Student: The target is a bacterial polymerase nucleotidyl transferase domain-containing protein: MVEGVLTMQEKELKIIERFKNLVSQKVKIYELRIFGSRVRGNATEESDLDVFLVVYRLDHSTEKYISDCAWEAGFPEDIIIIPVTISLDTLRNSPIRESVFIKNVYREGIAV

The starting binder is a nanobody: EVQLVESGGGLVQAGGSLRLSCVASGISIDHAHLAWYRQPPGNERDWVATIIAYITEYADSVKGRFTVSRDNAKNTLYLQMNSLEPEDTATYYCWDYYSGIWGQGTLVTVSS

Predicted complex (target, then binder):
Amino acid sequence: MVEGVLTMQEKELKIIERFKNLVSQKVKIYELRIFGSRVRGNATEESDLDVFLVVYRLDHSTEKYISDCAWEAGFPEDIIIIPVTISLDTLRNSPIRESVFIKNVYREGIAV
Amino acid sequence: EVQLVESGGGLVQAGGSLRLSCVASGISIDHAHLAWYRQPPGNERDWVATIIAYITEYADSVKGRFTVSRDNAKNTLYLQMNSLEPEDTATYYCWDYYSGIWGQGTLVTVSS
């Protein structure tokens, strides 16, 4: 292993992979996208890592598990992961699918 | 076991303001998917606002006048309603997407 500081982008991608792997142990993921300042290129080291997560089934226990995974994946790297999680049903069948937020995530977000 | 209790409704003059509260029990509102709906007299229930994690969205009819927020320490969701108009008269309901549970509602009457 080369002794060096991982770049912010490489560090972020490794954290997201860890997060995705942790979540996948109990939750079936439909889609994961990174969005926000880190996608637009104006992030700092202190910026949160914004993640949009679509899962097949979502309830309070699953939401807590995902939140715990976000904390576990980000804590060792001193990065806060902010997951915004919805179910596939919500994405397809609710009025929120037409929100500015959802439209922007699909226009600007990066699938991982 | 999930319970949502709305309060803060009442009679207010047009142009006035009210803040509604929705106290949750049996769940944590932190990062939850919560919404406000309203049912005008004799009409269907209409979506007002949604909060998912830190993301908020509003119906066009209330944008700029209403603000949703939460206080995690009090496990309470708020709806701040400003510049109230007679057409805002309705019973306001808090809704938890994950459990499907509604509160019992709080009546807001806006007089001219």

Where do they meet?

Tutor: The site centers on target strand residues Ile82 to Ile86 and Asp50. Flanking them are a target patch of Leu58, Asp59, His60 and Glu63, and a stretch including Thr90, Pro95, Ile96, Ser99 and Phe101. Numbering runs sequentially along each chain, with no antibody scheme. Every structure and binding outcome here is computed from a modeled interface, not measured.

Student: We call the best design so far the reference. What do Tyr98Ser and Ser99Arg, together in the binder's CDR3 loop, do?

Tutor: They are predicted to be severely damaging. Binder Tyr98 lies against target Leu58, Asp59, His60 and Glu63 and hydrogen-bonds to Glu63, while binder Ser99 only grazes His60. The variant cannot be placed reliably on the target. Losing the ring or adding a bulky arginine could each be responsible.

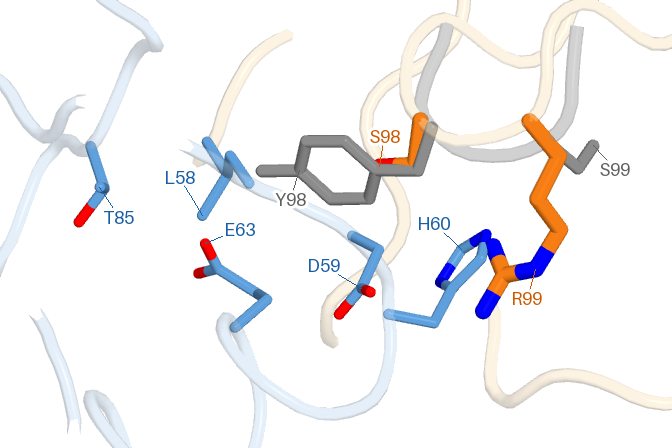
Tyr98Ser and Ser99Arg are overlaid on the reference pose near target His60 and Glu63, with old side chains gray, new ones orange and target residues blue. Only one of the repeated predictions is pictured each time, with dashes for its possible hydrogen bonds; the text goes by what most predictions agree on, which may be fewer bonds.

Student: What about Tyr97Gln, next door?

Tutor: That is expected to hurt. The tyrosine hydrogen-bonds to target Ser87 and Thr90. Glutamine bonds to and rests against Thr90 alone, and a new bond from binder His33 to the target Thr85 backbone apparently does not compensate.

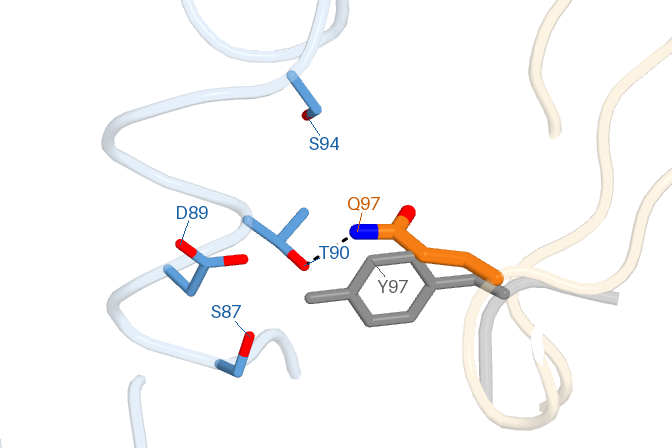
Tyr97Gln is shown with target Ser87 and Thr90.

Student: And His33Asn, in CDR1?

Tutor: The predicted effect is positive, and this variant becomes the reference. Histidine leans on target Thr90, whereas asparagine hydrogen-bonds to the backbone of target Thr85. A small amide suits an exposed strand backbone, which may explain the gain, even though binder Tyr97 trades its hydrogen bonds for packing against Thr90.

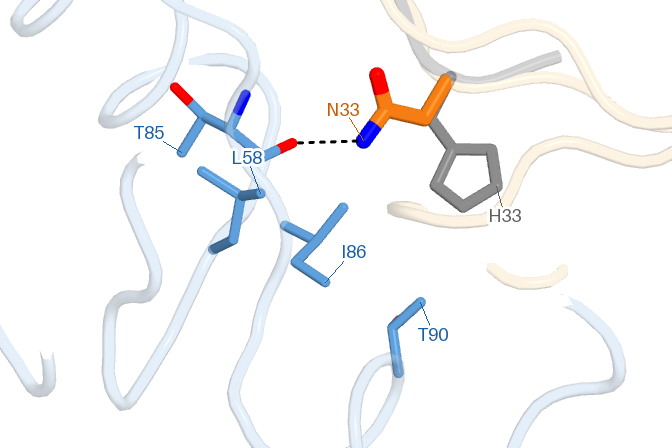
His33Asn is shown with target Thr85 and Thr90.

Student: How does Ser28Asp fare together with Tyr97Asp?

Tutor: The pair is predicted to be advantageous, so both edits join Asn33 in the reference. Binder position 28, in CDR1, has no lasting target contact before or after. At binder position 97, packing against target Thr90 gives way to a hydrogen bond, a natural pairing of carboxylate and hydroxyl. That is the visible change, but neither edit is tested alone.

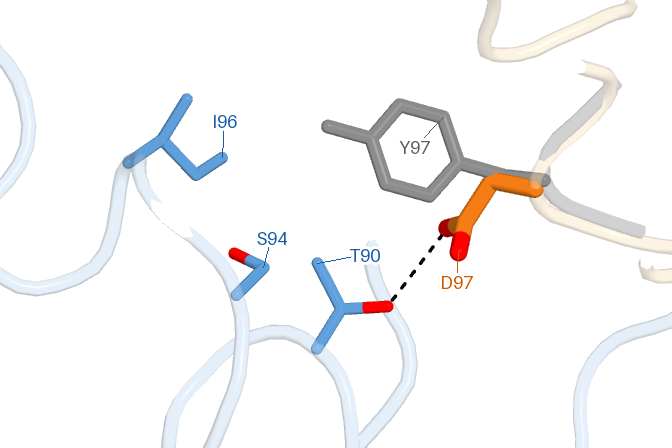
Tyr97Asp is shown with target Thr90, Ser94 and Ile96.

Student: What happens with Glu57Asp, in CDR2?

Tutor: It is expected to hurt badly. Glutamate touches target Ser99 and Phe101 and hydrogen-bonds to the Phe101 backbone. Aspartate has the same charge but is a carbon shorter, and retains only Ser99, so reach may matter. Binder Tyr98 also loses its bond to target Glu63.

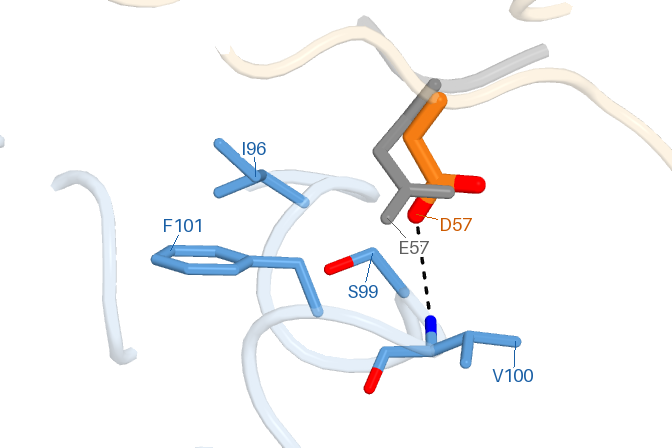
Glu57Asp is shown with target Ser99 and Phe101.

Student: And His31Leu in CDR1, combined with Tyr54Pro in CDR2?

Tutor: The predicted effect is strongly negative. Leucine settles against target Glu63 and Lys64, where histidine only skims the surface. However, binder Tyr54 hydrogen-bonds to target Asp50 and covers target Ile82 and Val84, and proline keeps just Ile82. Proline also constrains the loop backbone. It is the likelier cause, though the pairing leaves that open.

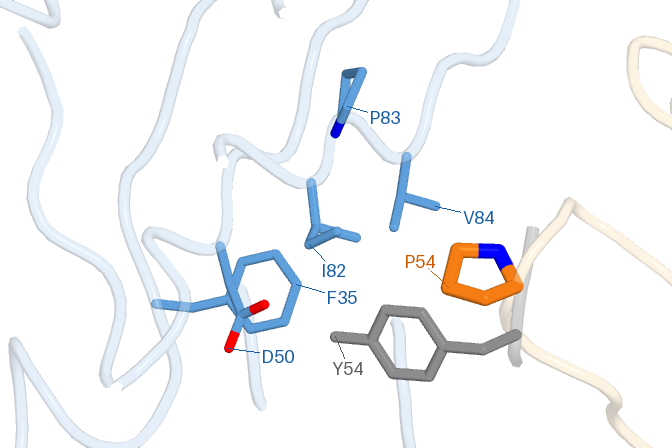
Tyr54Pro is shown with target Asp50, Ile82 and Val84.

Student: Back in CDR3, what comes of Asp97Asn with Tyr98Asp?

Tutor: This variant is predicted to be damaging. Asparagine preserves the bond to target Thr90. Binder Asp98 still meets the same patch as the tyrosine, but replaces the hydrogen bond to target Glu63 with a nearby negative charge. Repulsion is a plausible cause.

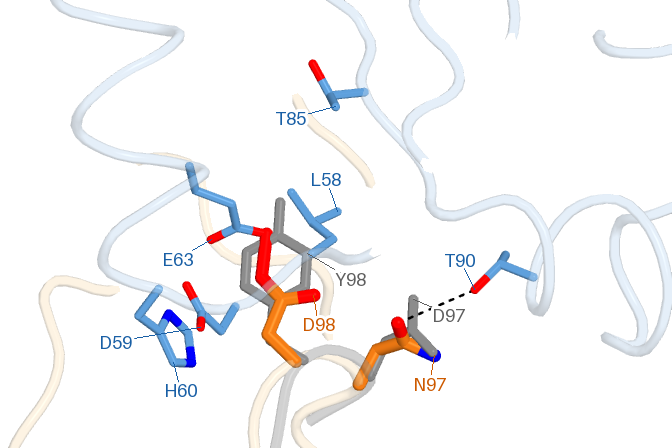
Asp97Asn and Tyr98Asp are shown with target His60, Glu63 and Thr90.

Student: What does Tyr54Ala do?

Tutor: It is expected to hurt greatly. Alanine's methyl group holds no stable contact, leaving behind the bond to target Asp50 and the packing against Ile82 and Val84. Neighboring binder Ile55 also loses target Val84, suggesting that the tyrosine helps seat the loop.

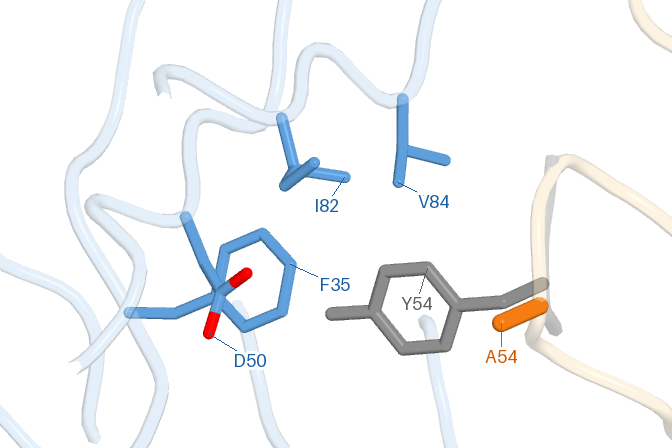
Tyr54Ala is shown with target Phe35, Asp50, Ile82 and Val84.

Student: And Tyr98Asp by itself?

Tutor: Its predicted effect is negative. Aspartate touches target Asp59 and His60, loses Leu58, and again brings like charge close to Glu63. So this edit needs no help from Asp97Asn to set the design back, as one might expect when an acid replaces a hydrogen-bond donor on an acidic patch.

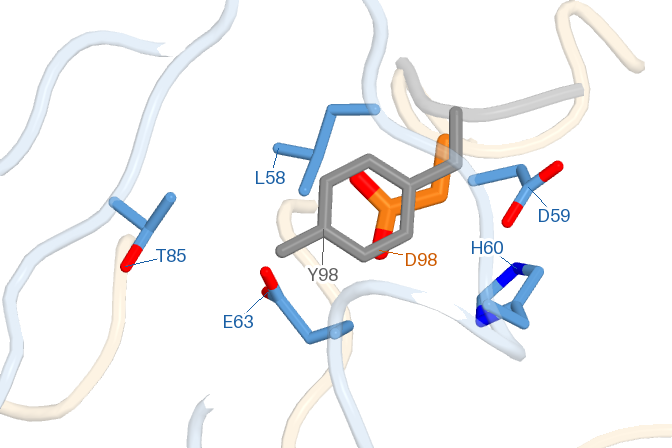
Tyr98Asp is shown with target Leu58, Asp59, His60 and Glu63.

Student: What about Asp96Ser, in the same loop?

Tutor: That is predicted to be highly damaging. Aspartate hydrogen-bonds to target His60, while the shorter, neutral serine finds no consistent partner. Binder Ile27 loses His60 too, and other contacts shift: binder Ile52 leaves target Ile86 for target Ile96 and Ile102. The aspartate may help fix the whole binder's orientation.

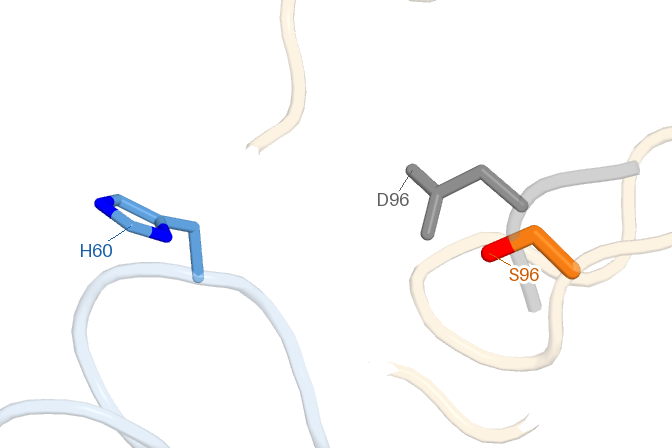
Asp96Ser is shown with target His60.

Student: How does Glu57Asn turn out?

Tutor: It is expected to hurt. Asparagine touches and hydrogen-bonds to target Ser99, but gives up glutamate's packing and backbone bond at target Phe101. Like aspartate, it is short and polar, and a bond to Ser99 seems a poor substitute for engaging Phe101.

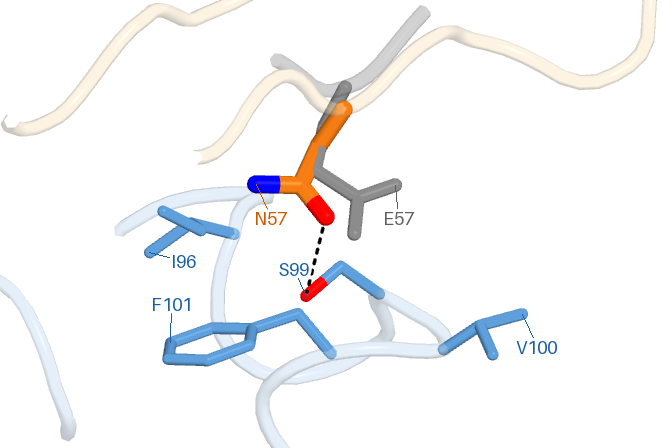
Glu57Asn is shown with target Ser99 and Phe101.

Student: And Ile27Val, in CDR1?

Tutor: The predicted effect is negative. Both side chains rest against target His60. Valine, with one carbon fewer, may cover the ring less fully, but the contacts give no clear explanation.

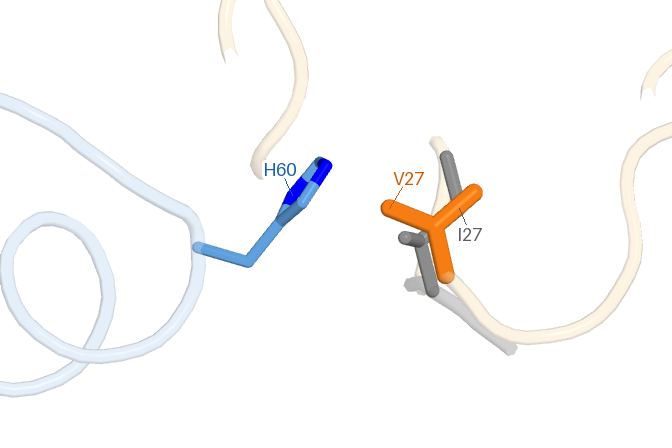
Ile27Val is shown with target His60.

Student: What does Ile52Glu do in CDR2?

Tutor: It is predicted to be severely damaging. Isoleucine nestles against target Val84 and Ile86, and with glutamate no trustworthy bound arrangement emerges. Burying a charge against those nonpolar side chains would strip away its water without supplying a partner, which is a likely reason.

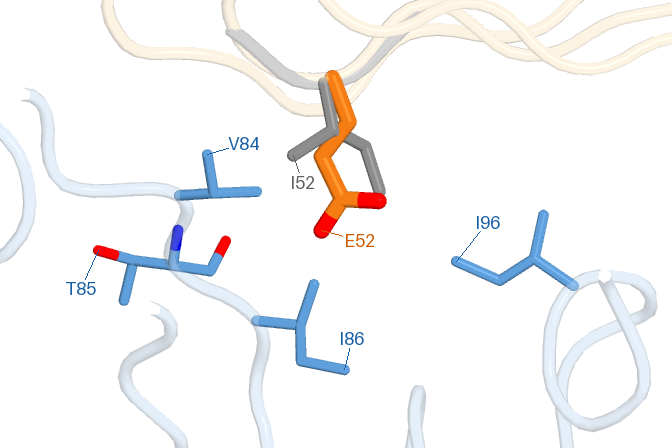
Ile52Glu is overlaid on the reference pose near target Val84 and Ile86.

Student: And Thr50Ile, also in CDR2?

Tutor: That edit is expected to hurt. Threonine touches target Ile96, and isoleucine adds target Pro95. Some other contacts appear too, but binder Trp47, Ile52 and Ile55 lose target Ile96, Ile86 and Val84, respectively. The extra bulk may push its neighbors out of place.

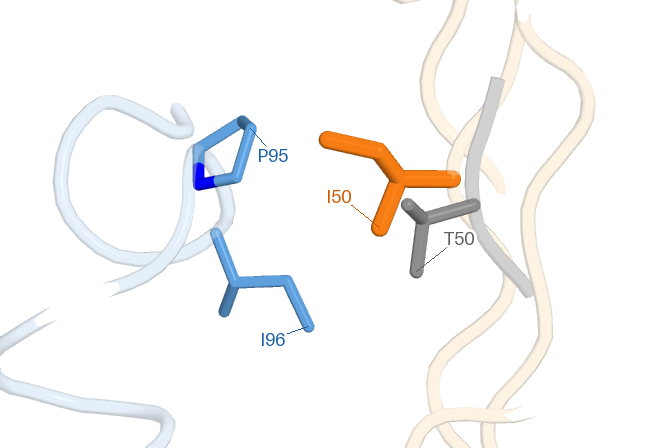
Thr50Ile is shown with target Pro95 and Ile96.

Student: What about Tyr54Ile?

Tutor: The predicted effect is strongly negative. Although hydrophobic, isoleucine does not maintain the packing against target Ile82 and Val84, and its side chain cannot hydrogen-bond to target Asp50. Together with alanine and proline, it suggests that this position needs tyrosine's long ring, its hydroxyl, or both.

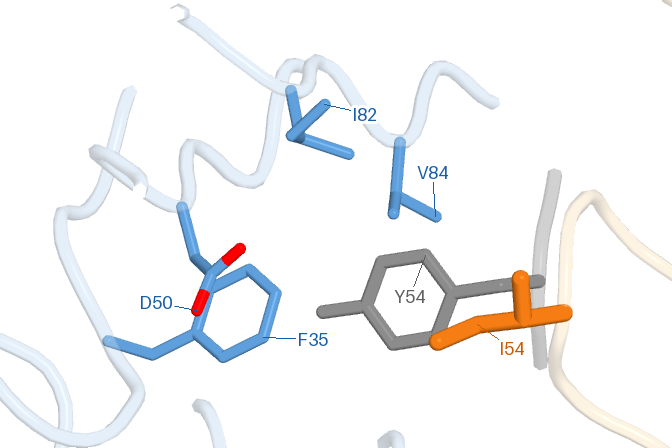
Tyr54Ile is shown with target Asp50, Ile82 and Val84.

Student: How do His31Gly and Ile52Leu fare together?

Tutor: They are predicted to be tolerated, with little net change, and the reference stays. Leucine meets target Val84 and Ile86 as isoleucine does, consistent with a need for nonpolar bulk. Binder His31 only brushes target His60, Glu63 and Ser67, so glycine, still faintly touching Glu63, may have little to lose.

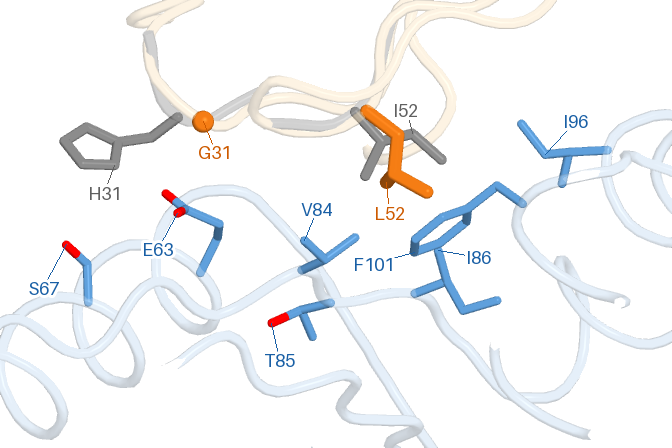
His31Gly and Ile52Leu are shown with target Glu63, Ser67, Val84 and Ile86.

Student: And Ala53Ser, in CDR2?

Tutor: The predicted effect is about neutral, and the edit is not kept. Alanine sits against target Val84, while serine makes glancing contact with target Ile82, Pro83 and Val84. The alanine's packing apparently contributes little.

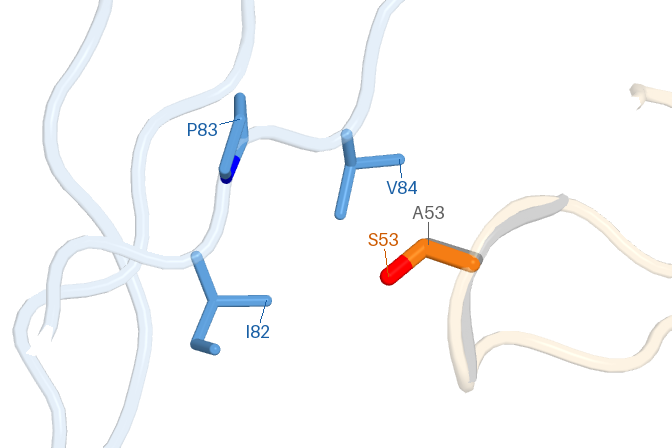
Ala53Ser is shown with target Ile82, Pro83 and Val84.

Student: What happens with Glu57Leu?

Tutor: It is expected to help, and the variant becomes the reference. Leucine gives up the backbone bond to target Phe101, but keeps contact with target Ser99 and Phe101 and adds target Ile96. Binder Tyr54 meanwhile loses target Val84. Since aspartate and asparagine both lose Phe101, covering this largely nonpolar patch seems to matter more than charge or hydrogen bonding.

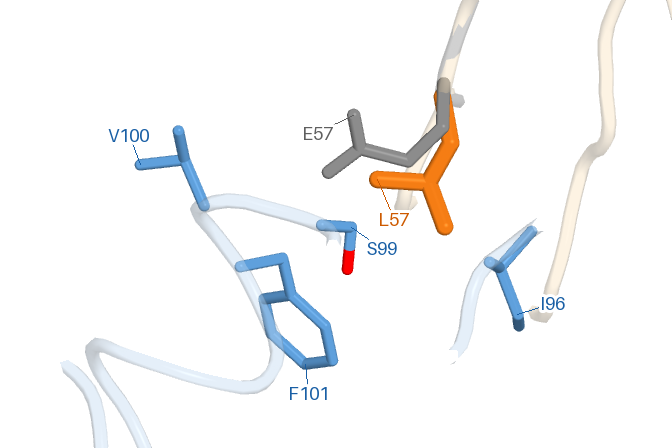
Glu57Leu is shown with target Ile96, Ser99 and Phe101.

Student: Which design is best overall?

Tutor: The one carrying Ser28Asp, His33Asn, Glu57Leu and Tyr97Asp, which is predicted to bind far better than the start: EVQLVESGGGLVQAGGSLRLSCVASGIDIDHANLAWYRQPPGNERDWVATIIAYITLYADSVKGRFTVSRDNAKNTLYLQMNSLEPEDTATYYCWDDYSGIWGQGTLVTVSS

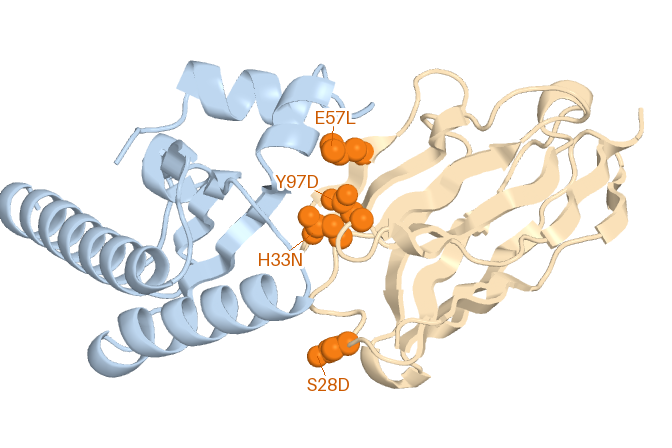
The whole final complex is shown with the target pale blue, the binder pale orange and side chains that differ from the start as orange spheres.

Student: So what does this target want from a binder?

Tutor: The predictions favor a largely hydrophobic CDR2. Binder position 52 takes isoleucine or leucine against target Val84, binder Ile55 spans target Val84 and Phe101, and binder Leu57 covers target Ile96, Ser99 and Phe101. Tyrosine is strongly preferred at binder position 54, where it lies on target Ile82 and bonds to Asp50. Binder Thr50 and framework Trp47 both meet target Ile96.

Around that core, they favor well-placed polar groups: binder Asn33 at the target Thr85 backbone, binder Asp96 at target His60, and binder Tyr98 at target Glu63, with binder Ile27 also resting on His60. Binder Asp97 at target Thr90 fits this pattern, though its gain comes only in company with Ser28Asp.

They disfavor a charge at binder position 52, an acid at 98, short polar side chains at 57, extra bulk at 50, and smaller replacements at 27, 54 or 96. Binder positions 31 and 53 appear to leave more freedom.